Mutations in an antibody Fv modeled against a Campylobacter beta-lactamase

The target was a beta-lactamase from Campylobacter sputorum, or possibly one domain of it.

Target sequence: MLKKLFLFILFFCFSFGEELEEYISKCNNGDAKACLEAGVFYDSKEKDIIKRRELQKPLFQKGCDLGNGMSCLNLHSIYVFENKFIEALQYLKTGCENLNHPTSCQQLGLAYKMGDYGLNKDIKKAKFYYKKACKLGLQLSCNYAKEL

Starting Fv, with the heavy and light chains each numbered sequentially: VH: QVQLVQSGGEVKKPGASVKVSCKASGYTSNNDLISWVRQAPGQGLEWMGWILPGADLENYEQKFQGRVTMTTDTSTGTAYMELRSLTSDDTAVYYCARGLREPGKPEITFGLAVWGQGTTVTVSS VL: DIQLTQSPDSLAVSLGERATINCKSSQSIYDSYQKKNYLAWYQQKPGQPPKLLIYWASTRASGVPDRFSGSGSGTDFTLTISSLQAEDVAVYYCQQNYRMRATFGGGTKVDIK

Computed backbone of the complex, before any changes:
Amino acid sequence: MLKKLFLFILFFCFSFGEELEEYISKCNNGDAKACLEAGVFYDSKEKDIIKRRELQKPLFQKGCDLGNGMSCLNLHSIYVFENKFIEALQYLKTGCENLNHPTSCQQLGLAYKMGDYGLNKDIKKAKFYYKKACKLGLQLSCNYAKEL
Amino acid sequence: QVQLVQSGGEVKKPGASVKVSCKASGYTSNNDLISWVRQAPGQGLEWMGWILPGADLENYEQKFQGRVTMTTDTSTGTAYMELRSLTSDDTAVYYCARGLREPGKPEITFGLAVWGQGTTVTVSS
Amino acid sequence: DIQLTQSPDSLAVSLGERATINCKSSQSIYDSYQKKNYLAWYQQKPGQPPKLLIYWASTRASGVPDRFSGSGSGTDFTLTISSLQAEDVAVYYCQQNYRMRATFGGGTKVDIK
């Protein structure tokens, strides 16, 4: 009875480590979505937000490099939290311009509307990027483009 | 200006779940953390957690970990908070809130400047 | 996690007099990189959501009257109402967000004496 309970507890703990290790392994083998999943896994597993960001950055970086737009957006957000706006803008542009990620395009449209990341305000570009996000499926961006 | 409009009040039985919506008007930003705060009758404010819209990055208060889920829908600019396994201790007004945005910066200023009107959840048998 | 202790629990002040509310953090909430204290103050009236008064410990939010001021650093913070008005009767809360995990103080009820 006690030996079975100990084995059950050990199996349960091992299963959690296996899931994350599997995502990381797939990420290292070129699976862009696995890179995203590995990075997101730390949201529930690492409570220290500074340490969490440091664990997530290389995973989202690799996911972004492998073509996962959500990884680019997440990496952009981490750089915003660190006040690294040049780097943040770089990954926002990568997500939108290179990967056609709808949410990255919507955020870039806002950036030109407001003059974020060191950009000059440019309503014409804001409208352009909102229209791009709209065509990529974000109805809210269609409305934003019309309002400009 | 930005306004946060929440779903209407609900009456629930113990053991049920509740899902409260919070819709932003004006604009949405993936840098605009949406915080959830509740207040039981006659009690103080209690932080539940936050979510970063569109990125699905979240941080929950420990006591709610495992029974709260926060989500967003960037196509509508709506945030959601779902609280499961309700007890009478969960009777409260639930607020969504976010910080004020400084001009020219992509980040929200610390401090919860914009609040929803609150959603009353009553848990009774 | 960081605990905030407000004092007093309640306060009665004559109209036009100074009200002082204290908030003590169980650990420092000063960020030396940002050079900011992650402390905010809110006012809440019955049936209403909280209203932001002060952020970064001492910065007054837009539209908040000059009679409200915040001070302090590290672990000890104060909200001052320099000349209490009738409309200032409310519950006041401090809030910290150091490392993006928030907690609220227990609140201070302010009444007219």

Nothing was measured in the laboratory, and every structure and effect described here came from a computer prediction.

Once heavy Y27W, N30Y and P106V were introduced, the starting Fv became a much weaker predicted binder. In the parent, heavy Tyr27 lay against target Leu110 and Met114, heavy Asn30 touched target Leu73 and made a backbone hydrogen bond to target Gln107, and heavy Pro106 rested on target Phe85, Asp116 and Tyr117. The mutant could not be placed reliably, so no single mutation could be blamed, and it was discarded.

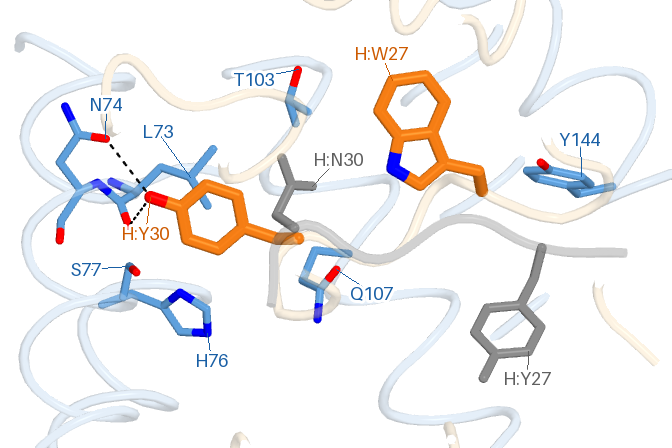
Heavy N30Y and Y27W near target Leu73, Gln107 and Tyr144, with old side chains in gray, new ones in orange and target residues in blue. Here and below, any dashes link polar atoms that lie close in one sampled model; the discussion ignores those that don't recur across predictions.

By the model's reckoning, the heavy L57V mutant was a far weaker binder than the parent, which was kept. Heavy Leu57, in CDR-H2, had packed against target Phe60. Valine is shorter and branches nearer the backbone, so it may have failed to reach the ring, although the mutant's pose was too uncertain to confirm this.

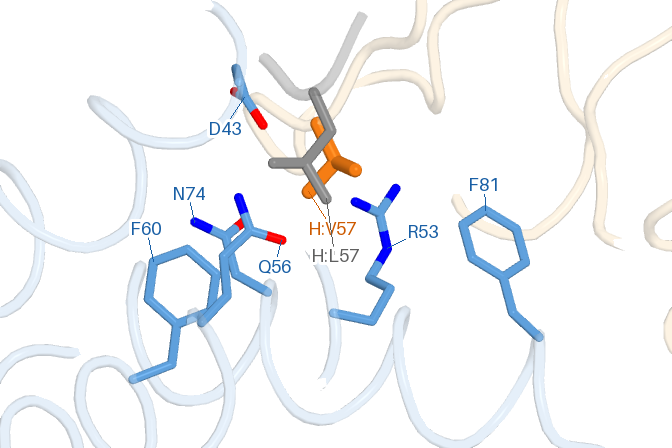
Heavy L57V with target Phe60, Asn74 and Phe81.

Predicted binding with heavy N30G and E107P worsened sharply. Glycine removed the side chain that had met target Leu73, while proline constrained CDR-H3 where heavy Glu107 had only grazed target Asn83 and Phe85. Either could have disturbed a loop, but no dependable pose emerged, and both were dropped.

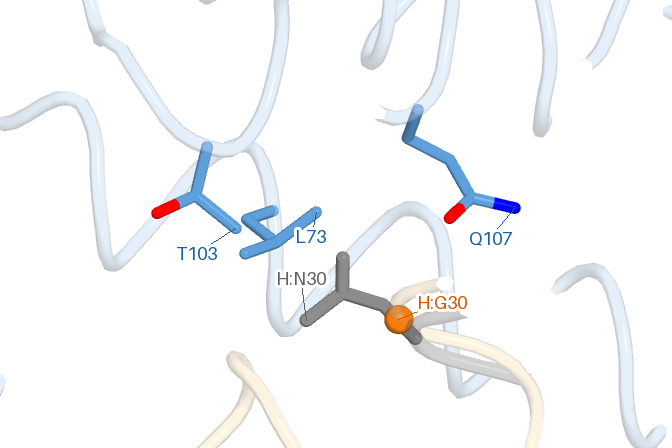
Heavy N30G, laid onto the parent's pose, with target Leu73, Thr103 and Gln107.

The modeled complex suggested that heavy Y27E greatly tightened binding relative to the parent. Tyrosine had lain on target Leu110 and Met114. Glutamate still touched target Leu110, reached target Tyr144, and formed a salt bridge with target Lys113 and a hydrogen bond with target Tyr130. A carboxylate plausibly suited this patch because it could satisfy both a positive charge and a hydroxyl donor. Elsewhere, hydrogen bonds appeared from heavy Asn59 to target Arg52 and from light Gln34 to target Asn83. This mutant became the parent.

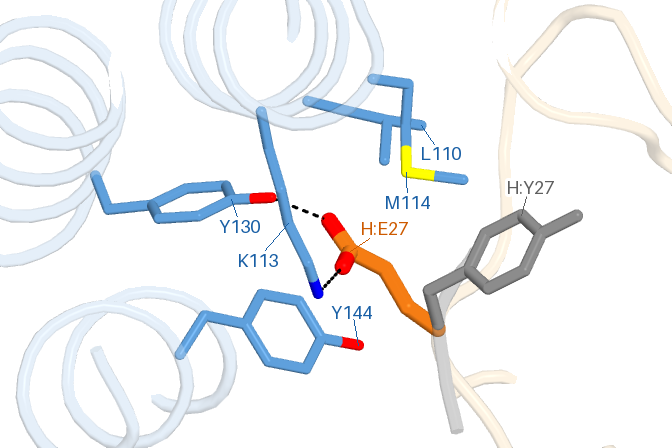
Heavy Y27E with target Leu110, Lys113, Met114, Tyr130 and Tyr144.

With light Y33R and R99L in place, the Fv was predicted to bind much more weakly. Light Tyr33 had made no stable contact, and arginine there only brushed target Asn83. Light Arg99 had packed on target Ile50, whereas leucine scarcely reached target Ile49. The bond from light Gln34 to target Asn83 also disappeared. These losses may have contributed, and neither mutation was retained.

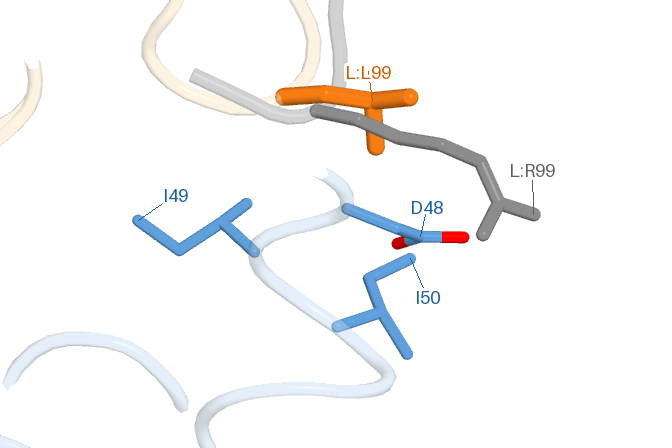
Light R99L with target Asp48, Ile49 and Ile50.

The model judged the heavy S29P, N30D and P106A mutant a far poorer binder than the parent. Heavy Ser29 and Asn30 had both hydrogen-bonded to target Gln107, and proline lacks serine's hydroxyl. Alanine offered less surface than heavy Pro106 to target Phe85, Asp116 and Tyr117. Without a trustworthy pose these explanations remained conjectures, and the parent stood.

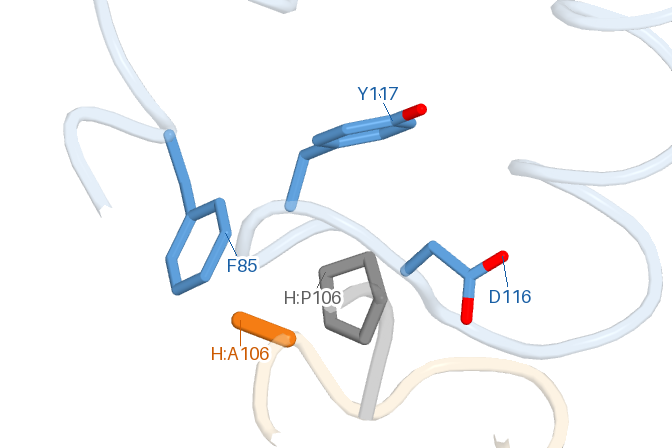
Heavy P106A, laid onto the parent's pose, with target Phe85, Asp116 and Tyr117.

Computed binding with heavy E27M and N30M fell steeply. Methionine could not reproduce the salt bridge from heavy Glu27 to target Lys113, and it made heavy position 30 longer and nonpolar beside target Gln107. The model found no convincing arrangement for the mutant, which was set aside.

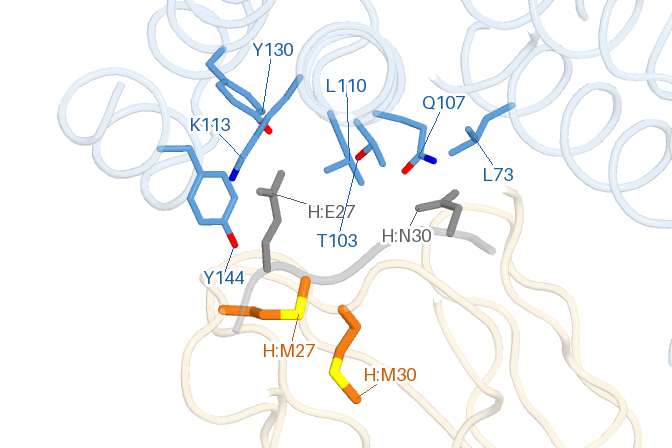
Heavy E27M and N30M, laid onto the parent's pose, with target Leu73, Gln107, Lys113 and Tyr130.

Modeling indicated that heavy T28F and P103K, together with light Y33T, loosened binding, so the parent was kept. Heavy Phe28 made a backbone hydrogen bond to target Tyr144, which threonine had only skimmed, and light position 33 stayed clear of the target. Heavy Lys103, however, lost proline's packing on target Met114, and neighboring heavy Gly104 lost its backbone bonds to target Met114 and Asp116. A rearranged CDR-H3 was therefore one possible cause.

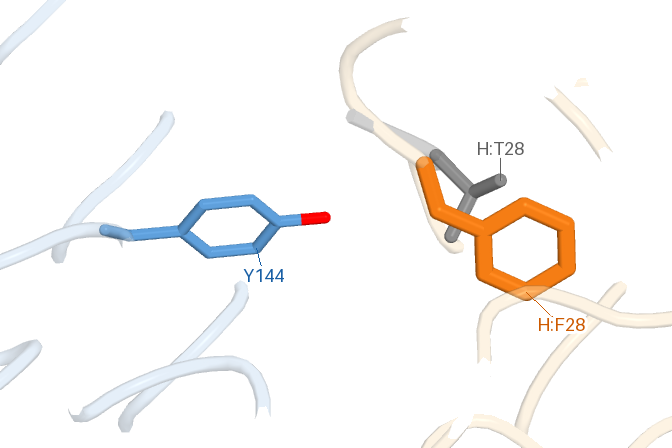
Heavy T28F beside target Tyr144.

Once heavy P53F and E58D were introduced, the Fv became a tighter predicted binder, and both were carried forward. The local contacts did not explain why. Heavy position 53 made no lasting contact with either side chain, and heavy Asp58, like glutamate, bonded through its backbone to target Arg52 while sitting near the like charge of target Asp43. Farther away, heavy Asn30 gained a hydrogen bond to target His76 and heavy Glu27 packed on target Tyr130, although heavy Arg101 lost its salt bridge to target Asp116. The effect may have been an indirect one on loop shape.

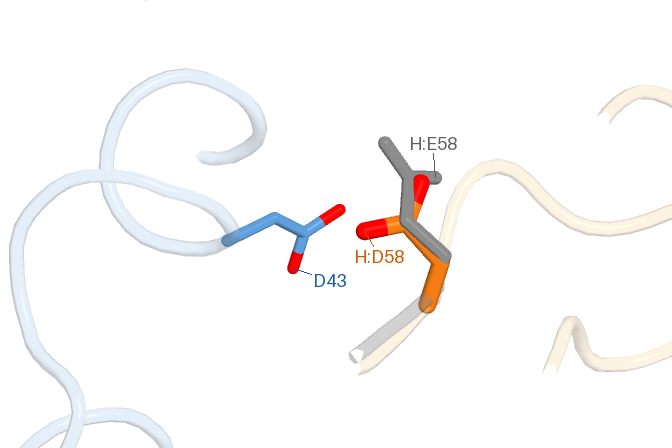
Heavy E58D beside target Asp43.

By the model's estimate, the heavy E27Y mutant was a much weaker binder than this parent, and it was rejected. Tyrosine kept the packing on target Leu110 and Tyr144 but gave up the salt bridge to target Lys113 and all contact with target Tyr130. This mirrored the earlier Y27E result and supported the inference that, in these backgrounds, glutamate's polar interactions mattered more than aromatic bulk.

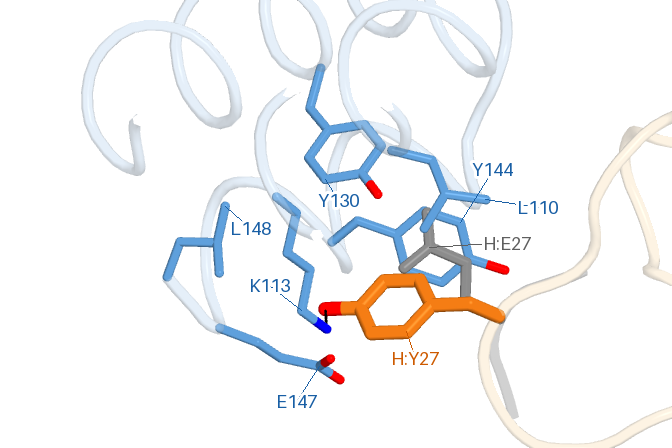
Heavy E27Y with target Leu110, Lys113, Tyr130 and Tyr144.

Predicted binding with heavy E27Y, N30T and G111V improved, and this mutant became the parent. Heavy Tyr27 now packed against target Leu110, Lys113, Tyr130 and Tyr144 and hydrogen-bonded to target Glu147. Heavy Thr30 gave up asparagine's bonds to target His76 and Ser77 but added one to target Gln107, and the backbones of heavy Gly26 and Thr28 engaged target Tyr144. Heavy Val111, like glycine, had no steady target contact, and heavy Pro103 and Gly104 let go of target Met114. Since E27Y alone had been strongly unfavorable, N30T, G111V or both evidently made the difference, perhaps by seating CDR-H1 so that the ring fitted.

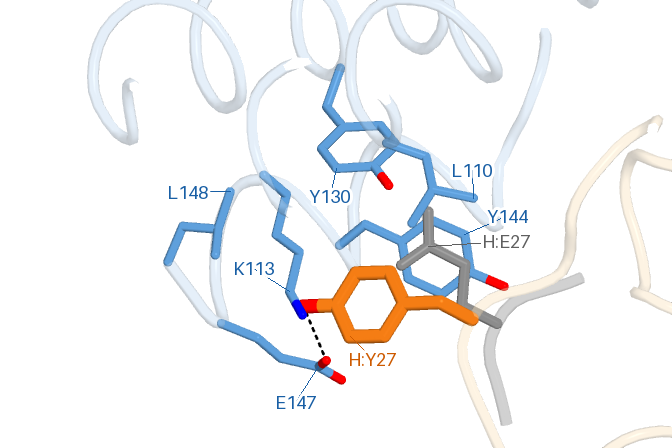
Heavy E27Y with target Leu110, Lys113, Tyr130, Tyr144 and Glu147.

The modeled complex suggested that light Y38K left binding essentially unchanged. Neither tyrosine nor lysine engaged the target from this CDR-L1 position, which probably explained the tolerance. Light Arg99 picked up packing on target Ile50 without evident benefit, and the mutation was not adopted.

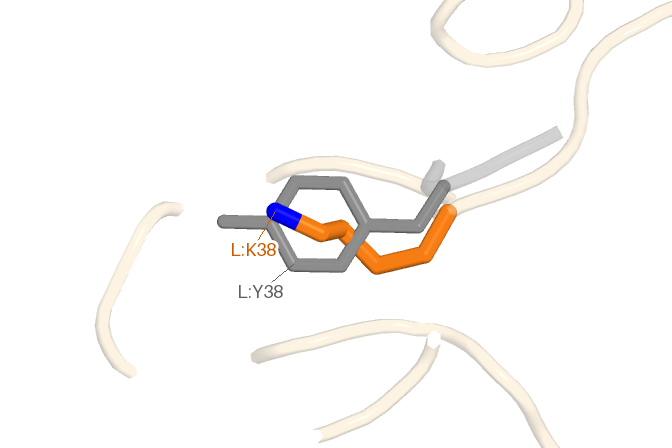
Light Y38K, with no target residue near enough to be drawn.

After heavy Y27E and T28V, the Fv was predicted to bind neither more tightly nor more weakly, and the parent remained. Heavy Glu27 recovered the salt bridge to target Lys113 and the hydrogen bond to target Tyr130, in place of tyrosine's broader packing and bond to target Glu147. Heavy Val28 kept the backbone bond to target Tyr144 but lost threonine's bond to target Gln106. The two residues at heavy position 27 may have been comparable here, or a gain there may have offset the loss next door.

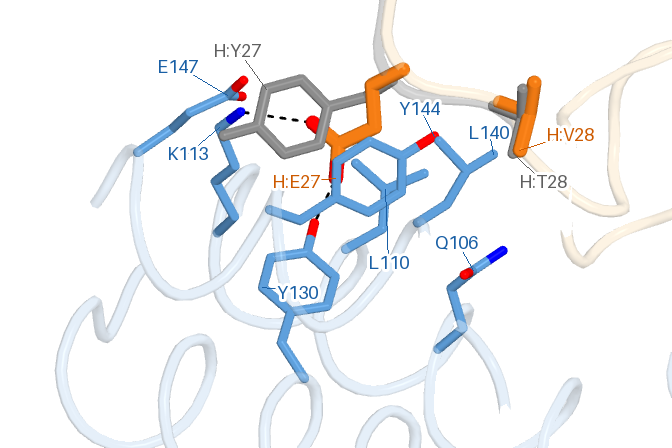
Heavy Y27E and T28V with target Gln106, Lys113, Tyr130, Tyr144 and Glu147.

The model rated the mutant carrying heavy Y27I, heavy N59A and light M100V a weaker binder than the parent. Heavy Ile27 retained much of the packing but lost target Tyr130 and Glu147. Heavy Ala59 could not keep asparagine's hydrogen bond to target Arg52, and light Val100 lay against target Ile49, whereas methionine had reached target Phe81. Each mutation thus removed a contact that might have mattered, and none was kept.

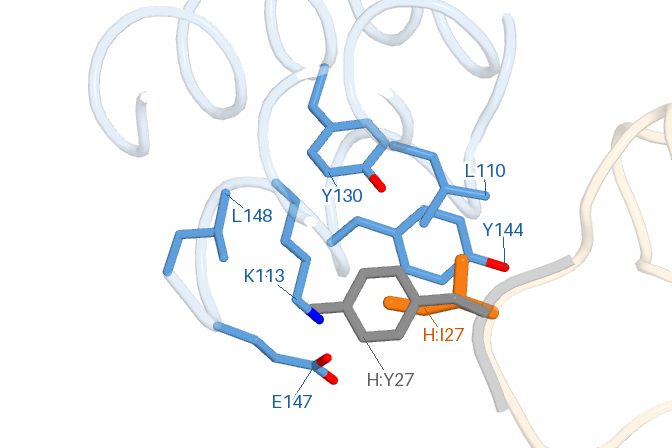
Heavy Y27I with target Leu110, Lys113, Tyr130, Tyr144 and Glu147.

Expected binding with heavy S29F, heavy E107D and light R101D worsened greatly, and the mutant was discarded. Heavy Phe29 lost serine's hydrogen bond to target Gln107 and only grazed target Gln106, while heavy Tyr27 came away from target Leu110 and Lys113. Heavy Asp107 lost glutamate's faint contacts, and light position 101 remained out of contact. Displacement of CDR-H1 by the bulky ring was a plausible cause, though it was not tested alone.

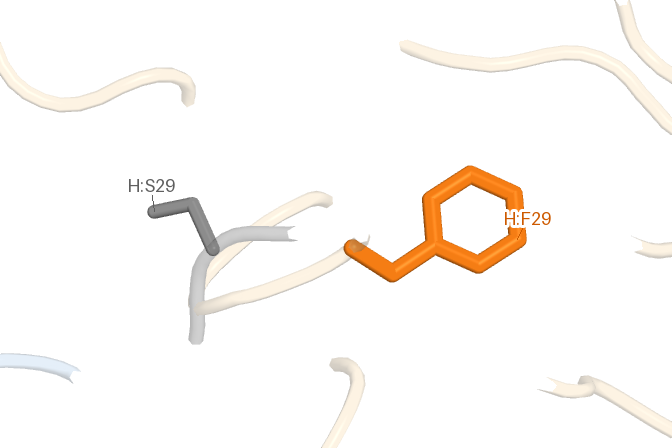
Heavy S29F, with the parent laid onto the mutant's pose and no target residue close enough to be drawn.

Modeling suggested that heavy E107Q did not appreciably change binding. Glutamate had lightly touched target Val80, Asn83 and Phe85, and the similarly sized glutamine packed on target Phe85. The negative charge therefore appeared dispensable, but its removal brought no advantage and the parent was kept.

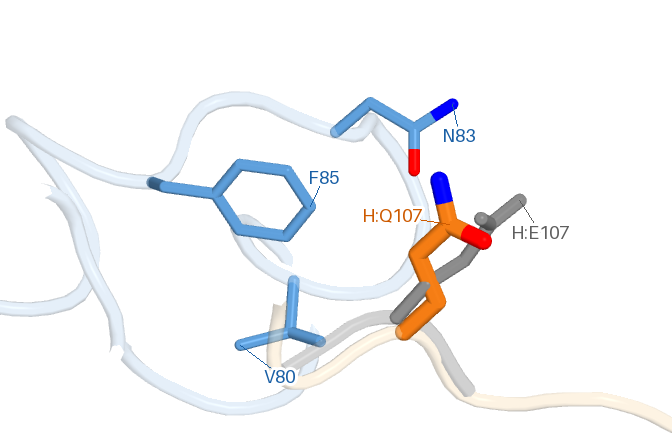
Heavy E107Q with target Val80, Asn83 and Phe85.

Once light I29V was introduced, the Fv was about as good a predicted binder as before. Neither side chain made a stable contact with the target, and the loss of packing between heavy Leu57 and target Asn74 had no apparent cost. The mutation was not carried forward.

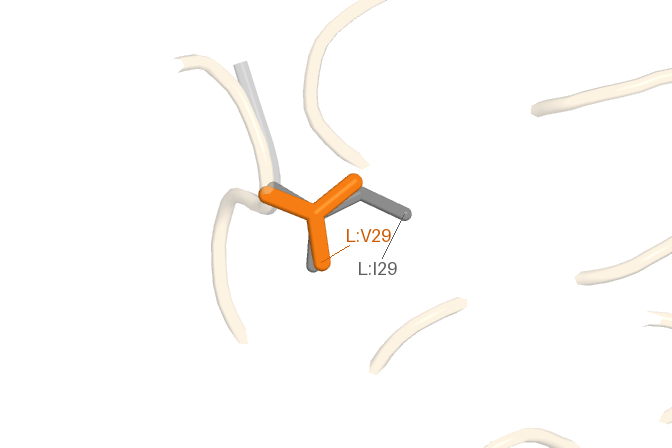
Light I29V, with no target residue within drawing distance.

The best design overall was thus the parent established by heavy E27Y, N30T and G111V. It differed from the start by heavy N30T, P53F, E58D and G111V, position 27 having returned to tyrosine. It was predicted to bind far better than the starting Fv, and its interface was modeled with confidence.

Final sequence: VH: QVQLVQSGGEVKKPGASVKVSCKASGYTSTNDLISWVRQAPGQGLEWMGWILFGADLDNYEQKFQGRVTMTTDTSTGTAYMELRSLTSDDTAVYYCARGLREPGKPEITFVLAVWGQGTTVTVSS VL: DIQLTQSPDSLAVSLGERATINCKSSQSIYDSYQKKNYLAWYQQKPGQPPKLLIYWASTRASGVPDRFSGSGSGTDFTLTISSLQAEDVAVYYCQQNYRMRATFGGGTKVDIK

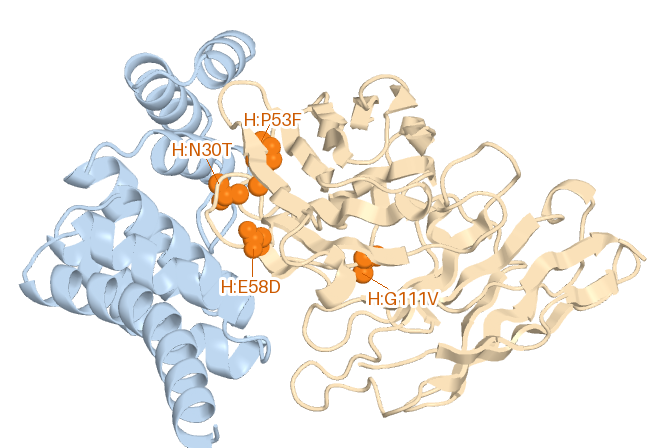
The whole final complex, with the target in pale blue, the binder in pale orange and side chains that differ from the start as orange spheres.

Taken together, the predictions favored an interface carried mainly by the heavy chain. At heavy position 27 they favored a side chain able both to pack and to make polar bonds around target Leu110, Lys113, Tyr130 and Tyr144. Glutamate served in every background tried, whereas tyrosine was competitive only alongside heavy Thr30 and Val111. Small polar residues at heavy positions 29 and 30 suited target Gln107. Nonpolar packing came from heavy Leu57 on target Phe60, from heavy Trp50, Leu52 and Ile108 and light Met100 on target Phe81, and from heavy Pro106 on target Phe85 and Tyr117. Heavy Asp58 and Asn59 supplied hydrogen bonds to target Arg52, and heavy Phe53 accompanied Asp58 in the best design without touching the target.

The clearest changes to avoid were shortening heavy Leu57 to valine and placing tyrosine at heavy position 27 without its supporting mutations. Mutants with bulky residues or proline at heavy position 29, bulky residues, glycine or aspartate at heavy position 30, or replacements of heavy Pro106 or light Arg99 were also predicted to bind poorly, though each carried other mutations. Light positions 29 and 38 and the charge at heavy position 107 made little predicted difference in the substitutions tried.